Student: How does an antibody hold a surface where a tryptophan and isoleucines sit among charged side chains and polar loop backbone? The target is a DUF3168 domain-containing protein from Nocardioides simplex, and the binder is an Fv.

Target sequence: MVDERVHRDVIVGLLTAAGLVDSAAKPIVFDYGNVPGADGNAGTLPPIHLLLTVERRAAGVFRAGRAGVSGWRITLRGVGRTVDEARWALNKATGALDEQNLLIGGKTSTPVTFNISQAISKDDGRFSGLVAWTYAL

Starting design: VH: EVQLQQSGAELVKPGASVKLSCKASGYTFTNYSMHWVKQRPGRGLEWIGRIQPDDGDTKYNLKFKSKATLTVDKPSSTAYMQLSSLTSEDSAVYYCARKHIVADDAMDYWGQGTTLTVSS VL: QAVVTQESALTTSPGETVTLTCRSSTGALGDEYSVNWVQEKPRHLFTGLIGGTGKRVPGVPARFSGSLIGNKAALTITGAQTEDEAIYFCALVNLSYAVFGGGTKLTVL

Predicted starting complex, target first:
């Protein structure tokens, strides 16, 4: 069973609870493989959205009497028609994730901690920026 | 049922201030921005600004930035617009309208309007 | 600041197709903004018809459609009805700003 999918679903849940949904209450947060209107996926990509990656950073670091703790990274790219739209999306996501302890499979993570960001810039008529966080579980 | 119920007509003197209200019901108040619009007879609509109820974030048309102040009260699902230093140019009908914050949707529901008359 | 221009008045007949236009002084409408269409009926009754340039609000009759070409947006009413007599406003909208046109009075005779 792939743990990444369980981590992703919990993170998407927090983002949707913070209001990162469309008017039909559907997430505006997508995995790169599930982007509406790309690679055979149905639907139209909303002008304000987030692209999500959740990945294991390193093999678990074993301590005396402990096993199975891994480093994880959340990466979000916020996209909008303007700088304000991209910033709004990233600020909402930050408010939902920063310093939160995730409950995944009955276990509680370390706080989701800021890792790195990229400034908002324009590419192909859209503005986007990036924020990443790390946690251990 | 979505409803935006605005406060009643106002008759005020020049130089005064007034606070107009827009009570929302039938939807999740914090998922929609509240927009305010001015209409004068024979003139189109002028966008005044909008407020996001969740965090109180505001944006204003530069024309109205020193005239209007937008606030919300989340527990009562009510948006407010205060207009200051009133002149006859502020006599108009004022509307609130909702728009989903992130969806590329319409301003679908509007209040019934509040008539403001500024008269000496 | 953008100036949005609409026809001041148009007249049509029941069953006819009529197109209302919305033009921006600043060029292409699809980049920074989407287009909204709003209907005003008597006694200050405002309702949204179209958002996202071409997305019909649920419950709006299928005879209303929106489109965009360059700096020009259009609201087309296919098979106008007498109840469509109203004032129609377009607006350029994004997260931070909106600007309305002057409105088009549509008469259906």
């Amino acid at each position: 069973m792939v743990d990444e999918r369980v981590h992703r679903d919990v993170i998407v849940g927090l983002l949707t609870a913070a209001g990162l949904v469309d008017s039909a209450a559907k997430p505006i947060v997508f995995d790169y493989g599930n982007v509406p209107g790309a690679d055979g996926n149905a639907g139209t990509l909303p002008p304000i959205h987030l692209l999500l990656t959740v990945e294991r950073r390193a093999a678990g670091v074993f301590r005396a009497g402990r096993a199975g703790v891994s480093g994880w990274r959340i990466t979000l790219r916020g996209v909008g028609r303007t700088v304000d739209e991209a910033r709004w999306a990233l600020n909402k996501a930050t408010g939902a994730l920063d310093e939160q302890n995730l409950l995944i499979g009955g276990k509680t993570s370390t706080p989701v901690t800021f890792n790195i960001s990229q400034a908002i810039s324009k590419d192909d008529g859209r503005f986007s920026g990036l924020v990443a966080w790390t946690y251990a579980l | 049922e979505v409803q935006l119920q605005q406060s009643g007509a106002e008759l005020v003197k020049p130089g005064a201030s007034v606070k107009l209200s827009c009570k929302a019901s039938g939807y999740t108040f914090t998922n929609y921005s509240m927009h305010w619009v001015k209409q004068r007879p024979g003139r189109g609509l002028e966008w005044i600004g909008r407020i996001q109820p969740d965090d109180g974030d505001t944006k204003y048309n530069l024309k109205f930035k020193s005239k209007a102040t937008l606030t919300v009260d989340k527990p009562s699902s009510t948006a407010y617009m205060q207009l200051s230093s009133l002149t006859s140019e502020d006599s108009a009908v004022y509307y609130c309208a909702r728009k989903h914050i992130v969806a590329d949707d319409a301003m679908d529901y509007w209040g019934q309007g509040t008539t403001l008359t500024v008269s000496s | 600041q953008a100036v949005v221009t609409q026809e001041s008045a148009l007249t049509t007949s029941p069953g006819e197709t009529v197109t209302l236009t919305c033009r921006s002084s600043t060029g292409a409408l699809g980049d920074e903004y989407s287009v909204n269409w709003v209907q005003e009926k008597p006694r200050h009754l405002f309702t949204g018809l179209i958002g996202g340039t071409g997305k019909r609000v649920p419950g709006v009759p299928a005879r209303f459609s929106g489109s965009l070409i360059g700096n020009k947006a259009a609201l087309t009413i296919t098979g106008a009805q007498t109840e469509d007599e109203a004032i129609y406003f377009c607006a350029l909208v994004n997260l931070s700003y909106a600007v309305f046109g002057g409105g088009t009075k549509l008469t259906v005779l």

Tutor: It has to cover nonpolar surface while giving partners to the polar groups it shields from water. At the start, heavy CDR-H3 lies against target D22, S23, I28, P47, I48 and W88, and light CDR-L3 meets target D84, E85 and W88. Heavy D54, K59 and D104 form salt bridges with target K92, D84 and R81, respectively. Numbering is sequential along each chain and follows no antibody scheme. Every structure and binding outcome here comes from computation rather than experiment.

Student: Heavy V102, in CDR-H3, nestles against target I28, I48 and W88. Would you expect V102L to loosen the hold?

Tutor: Yes, the predicted hold is far looser, so the starting design remains the current lead. Leucine keeps target I28 and W88 but trades I48 for L20, which suggests that the longer side chain cannot sit as valine does.

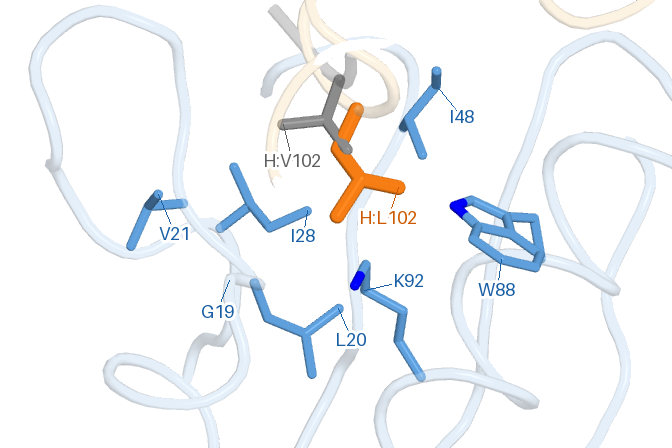
Heavy V102L, with the old side chain gray, the new one orange, and target residues including L20, I28, I48 and W88 blue. In every panel, a dashed line is a polar contact in that particular model; the text follows the consensus of the predictions, so the two can differ.

Student: Heavy D105 in CDR-H3 hydrogen-bonds to target S23, which light K55 in CDR-L2 just grazes. Heavy D105H with light K55Y: keep or toss?

Tutor: Toss; predicted binding worsens greatly. The antibody cannot be placed reliably, so there are no new contacts to read. Losing the aspartate's hydrogen bond may contribute, but either substitution could be responsible.

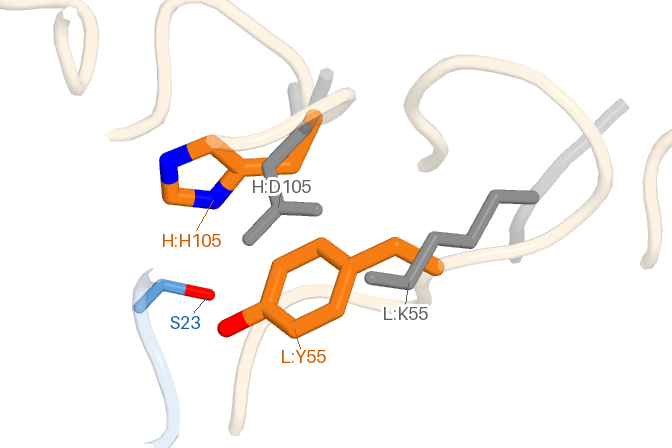
Heavy D105H and light K55Y, with target S23.

Student: Next to heavy V102 and its nonpolar contacts, heavy A103 rests on target D22. Would V102T with A103S strengthen the grip?

Tutor: Yes, it strengthens modelled binding, and this design becomes the current lead. Threonine keeps target I28, I48 and W88 and adds a hydrogen bond to the backbone of target V21. The serine only brushes target P47. Threonine has roughly valine's shape with a hydroxyl replacing a methyl, which plausibly suits a nonpolar patch edged by backbone. Still, the gain belongs to the pair.

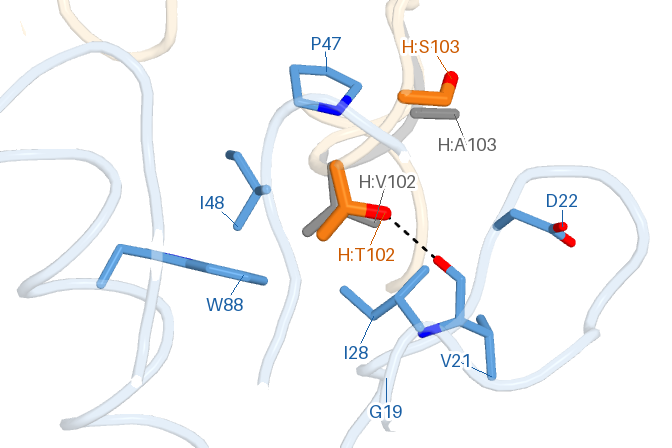
Heavy V102T and A103S, with target residues including V21, D22, I28, P47, I48 and W88.

Student: Heavy T102 now has that backbone bond, while light E32 in CDR-L1 skims target R81 and T82. With heavy T102I and light E32L, is binding tightened or loosened?

Tutor: Loosened a great deal, by the look of the prediction, so neither is kept. Isoleucine loses the bond to target V21 and, like leucine earlier, touches L20 instead of I48. Light L32 hardly reaches target R81. Elsewhere, heavy Q52 loses its hydrogen bond to target W88, and light S96 gains one to target T82. Excess bulk at heavy 102 would fit both setbacks, though the light substitution may share the blame here.

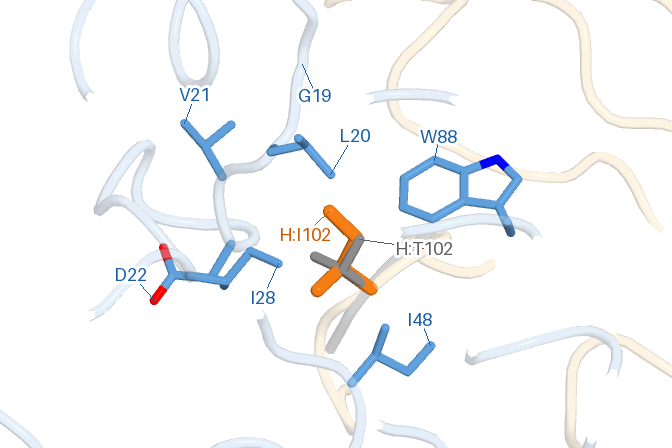
Heavy T102I, with target residues including L20, V21, I28, I48 and W88.

Student: Light G54, in CDR-L2, has no lasting contact with the target. Is it fair to say that G54N outperforms the current lead?

Tutor: No, predicted performance is on par, and glycine stays. Asparagine finds no steady partner either, probably because it lies too far from the target.

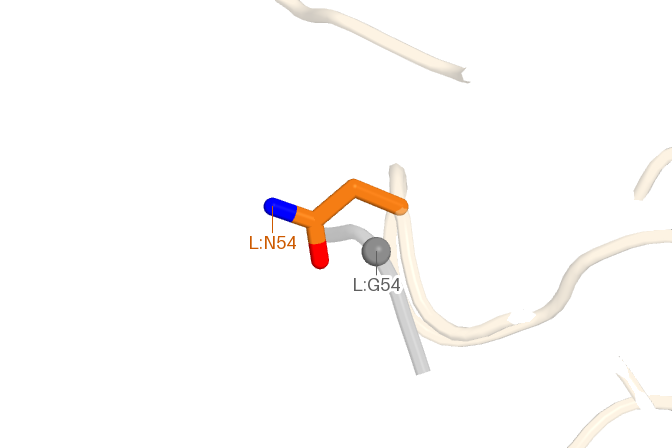
Light G54N, with no target residue near enough to be drawn.

Student: Back to light E32, at the fringe of target R81 and T82. Would you expect E32Y alone to loosen the hold?

Tutor: Yes, the computed hold loosens, and glutamate stays. Tyrosine does settle against target T82, so closer contact is no guarantee of improvement. Perhaps the negative charge is useful near target R81 even without a salt bridge. The earlier design with light E32L also removes that charge.

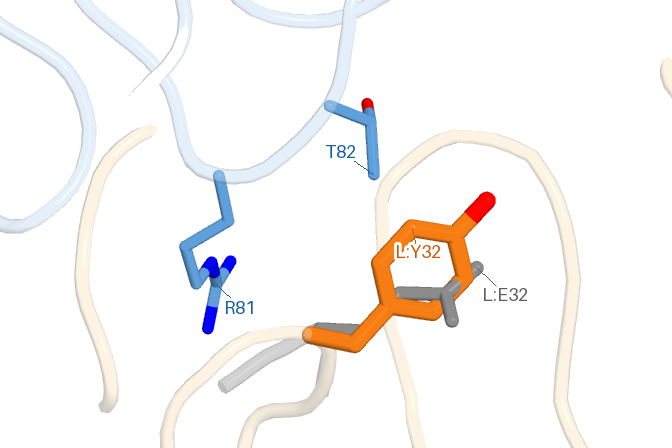
Light E32Y, with target R81 and T82.

Student: Light S96, in CDR-L3, hydrogen-bonds to target D84. S96L: keep or toss?

Tutor: Toss; binding is predicted to worsen. Leucine lies against target D84 but offers its carboxylate no hydrogen bond. Heavy K59 also loses its salt bridge to that aspartate, heavy D104 its packing against target P47, and light L95 its backbone hydrogen bond to target E85. A bulky nonpolar group seems to unsettle the surrounding polar network.

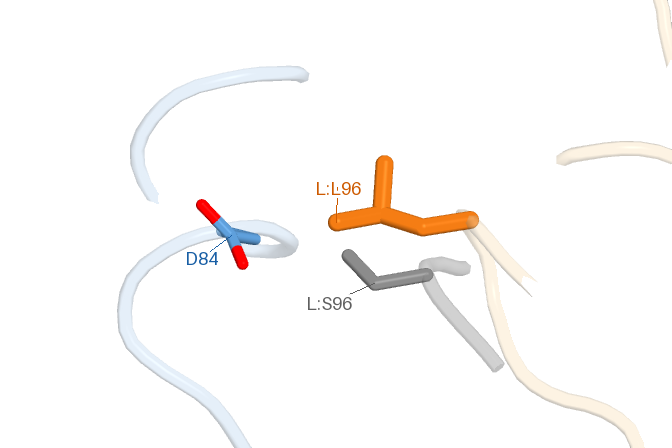
Light S96L, with target D84.

Student: Heavy N31, in CDR-H1, makes only glancing contact with target G19 and V21. Would N31L strengthen the grip?

Tutor: Yes, the predicted grip is stronger, and this design becomes the current lead. Leucine packs against both target residues. A glycine and a valine offer no polar side chain for an amide to pair with, so a hydrocarbon probably covers them more favorably.

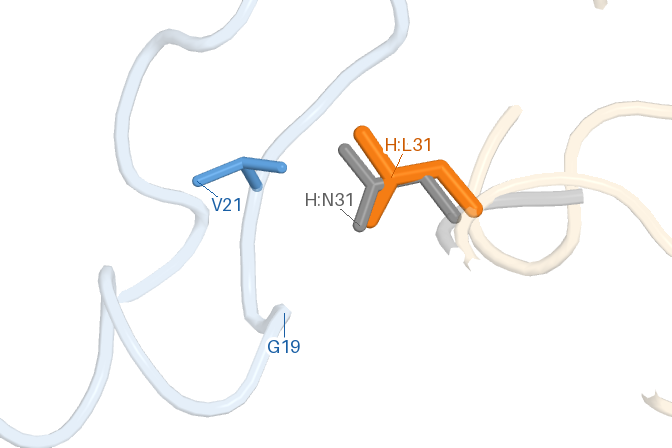
Heavy N31L, with target G19 and V21.

Student: Heavy H100, in CDR-H3, lies against target D22 and S23 and hydrogen-bonds to their backbone. With H100K, is binding tightened or loosened?

Tutor: Sharply loosened in the model, so histidine stays. Lysine lies along target V21, D22 and S23 without those hydrogen bonds, and heavy L31 loses its packing against target G19 and V21. A positive charge near an aspartate sounds attractive, but no salt bridge appears. The rigid ring likely presents its nitrogens to the backbone in a way a flexible chain cannot.

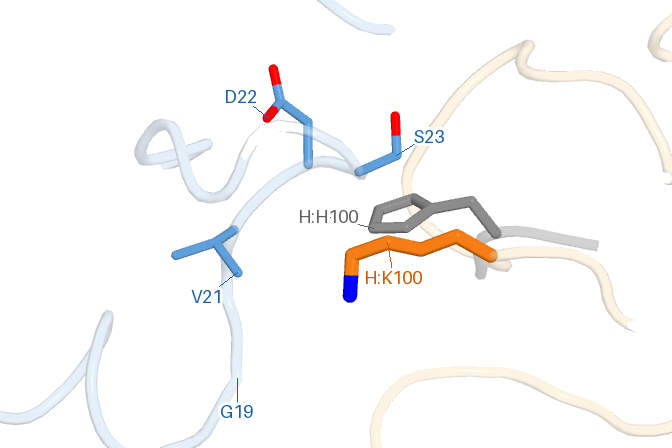
Heavy H100K, with target G19, V21, D22 and S23.

Student: Light G54N comes up again, now with heavy L31 present and the glycine still lacking a steady contact. Does this version outperform the current lead?

Tutor: No, it is computed to bind about as well, and it is set aside. Asparagine again forms nothing lasting with the target.

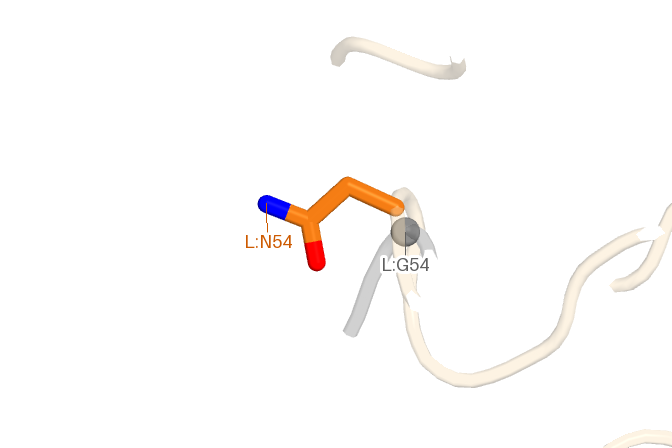
Light G54N, with no target residue within drawing distance.

Student: Light Y97, in CDR-L3, has no consistent target contact. Would you expect Y97T to loosen the hold?

Tutor: No, the predicted hold is essentially unchanged, and the current lead keeps its tyrosine. Threonine does not engage the target either. Although it adjoins light S96, this position apparently contributes little directly.

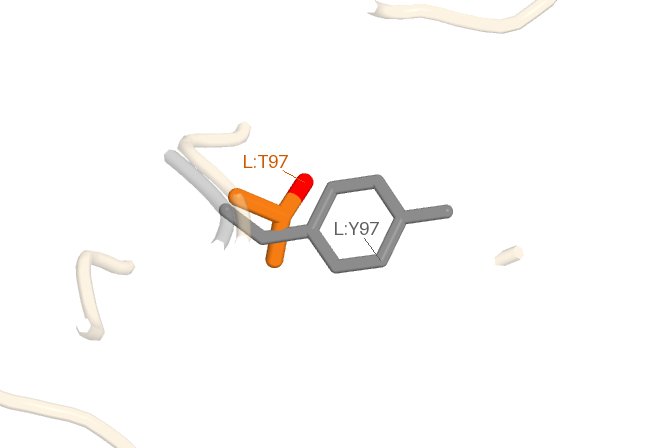
Light Y97T, with no target residue close enough to show.

Student: Heavy Q52, in CDR-H2, hydrogen-bonds to target W88. Q52L: keep or toss?

Tutor: Keep; predicted binding improves, making this the current lead. Leucine gives up the hydrogen bond and only grazes target W88, while heavy T102 regains packing against target I48, a contact that comes and goes between models. CDR-H3 may settle better, or burying leucine may cost less than burying an amide, but the contacts do not clearly explain the gain.

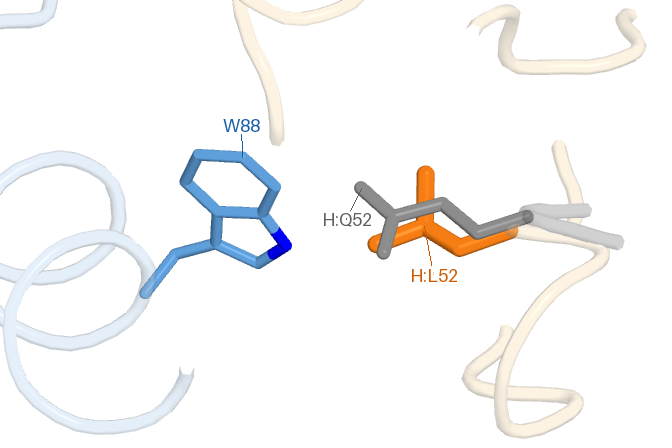
Heavy Q52L, with target W88.

Student: Light D31 and S34, in CDR-L1, each just reach target R81. Would D31E with S34D strengthen the grip?

Tutor: No, modelled binding stays roughly where it is, and neither is carried forward. Light D34 forms a salt bridge with target R81, light E31 remains marginal, and heavy T102 loses its packing against target I48. That loss, or the cost of stripping water from the charges, may cancel the new bridge.

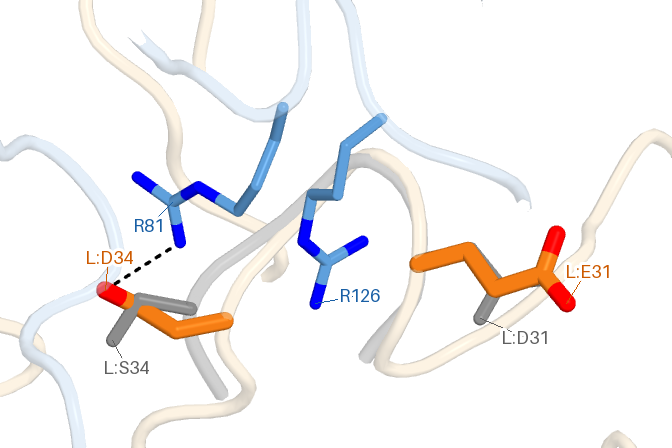
Light D31E and S34D, with target R81 and R126.

Student: Light S96 still has its hydrogen bond to target D84. With S96A, is binding tightened or loosened?

Tutor: Loosened, according to the prediction, so serine stays. Alanine touches target D84 without bonding to it. Since both a small and a large nonpolar replacement do worse, the hydroxyl itself probably matters.

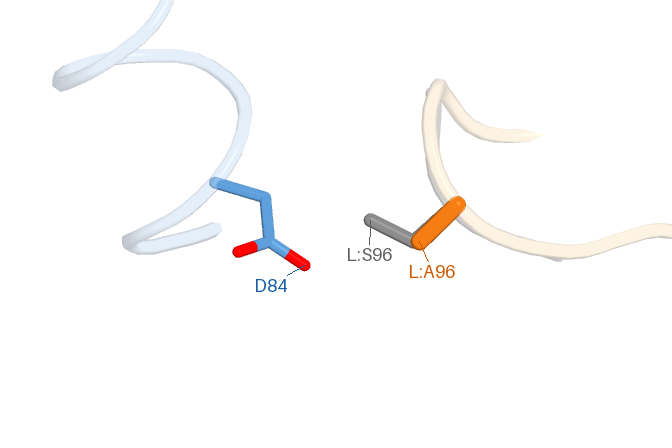
Light S96A, with target D84.

Student: Light D31 has only its faint contact with target R81. Is it fair to say that D31S outperforms the current lead?

Tutor: No, expected binding is on par, and aspartate stays. Serine likewise just brushes target R81, while light S34 gains a hydrogen bond to that arginine. The charge at light 31 seems dispensable, or the new bond compensates for it.

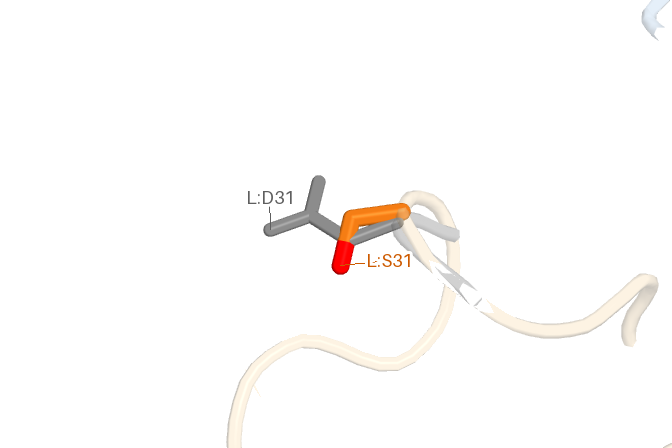
Light D31S, with no target residue near enough to appear.

Student: Heavy S103, in CDR-H3, lightly touches target P47. Would you expect S103K to loosen the hold?

Tutor: Yes, the predicted hold is far looser, and serine stays. No dependable bound arrangement emerges, so any reason is tentative. Alanine and serine both fit here, whereas a long, charged lysine may crowd the neighboring target loops.

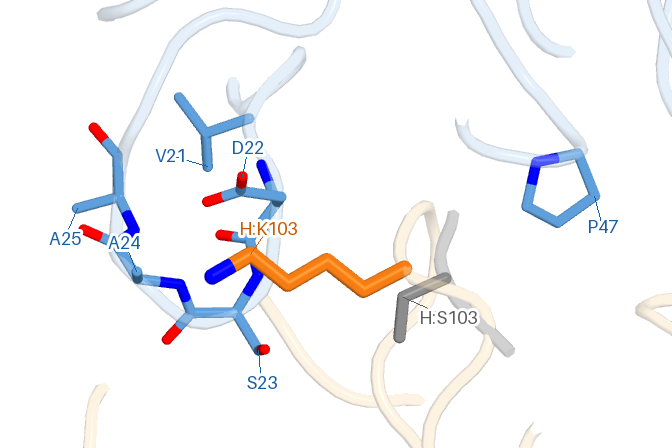
Heavy S103K, with target residues including V21, D22, S23 and P47.

Student: Which design comes out best overall?

Tutor: The one carrying heavy N31L, Q52L, V102T and A103S, with the light chain unchanged. It is predicted to bind far better than the start, and its interface is modelled with confidence.

Final design: VH: EVQLQQSGAELVKPGASVKLSCKASGYTFTLYSMHWVKQRPGRGLEWIGRILPDDGDTKYNLKFKSKATLTVDKPSSTAYMQLSSLTSEDSAVYYCARKHITSDDAMDYWGQGTTLTVSS VL: QAVVTQESALTTSPGETVTLTCRSSTGALGDEYSVNWVQEKPRHLFTGLIGGTGKRVPGVPARFSGSLIGNKAALTITGAQTEDEAIYFCALVNLSYAVFGGGTKLTVL

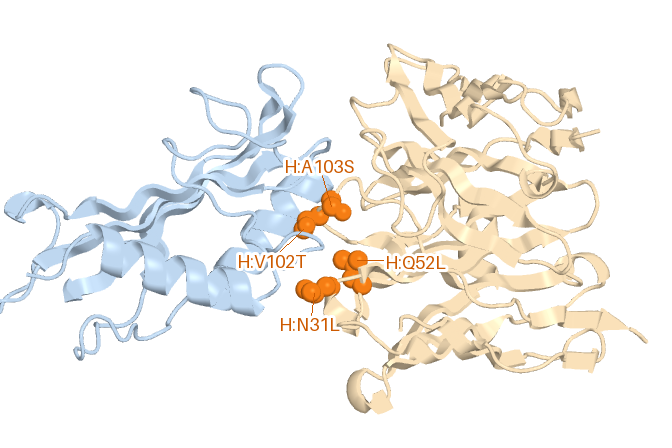
The whole final complex, with the target pale blue, the binder pale orange and the side chains that differ from the start as orange spheres.

Student: So what does this target want from a binder?

Tutor: The predictions favor a closely fitted heavy CDR-H3. Heavy H100 bonds to the backbone of target D22 and S23, heavy I101 covers target W88, and heavy D105 bonds to target S23. Heavy 102 suits a compact, branched residue, with a small neighbor at 103. In the final model, its threonine packs against target I28, I48 and W88, bonds to the V21 backbone, and pairs backbone to backbone with I48.

Around that loop, they favor leucine at heavy 31, over target G19 and V21, and at heavy 52, near target W88. Light L95 meets target E85 and W88, and light 96 does best with a hydroxyl for target D84. The salt bridges from heavy D54, K59 and D104 to target K92, D84 and R81 remain, though no substitution tests them directly.

They disfavor larger side chains at heavy 102 and 103, lysine at heavy 100, nonpolar residues at light 96, tyrosine at light 32, and heavy D105H paired with light K55Y. The substitutions at light 31, 34, 54 and 97 make little predicted difference, even when a salt bridge is added.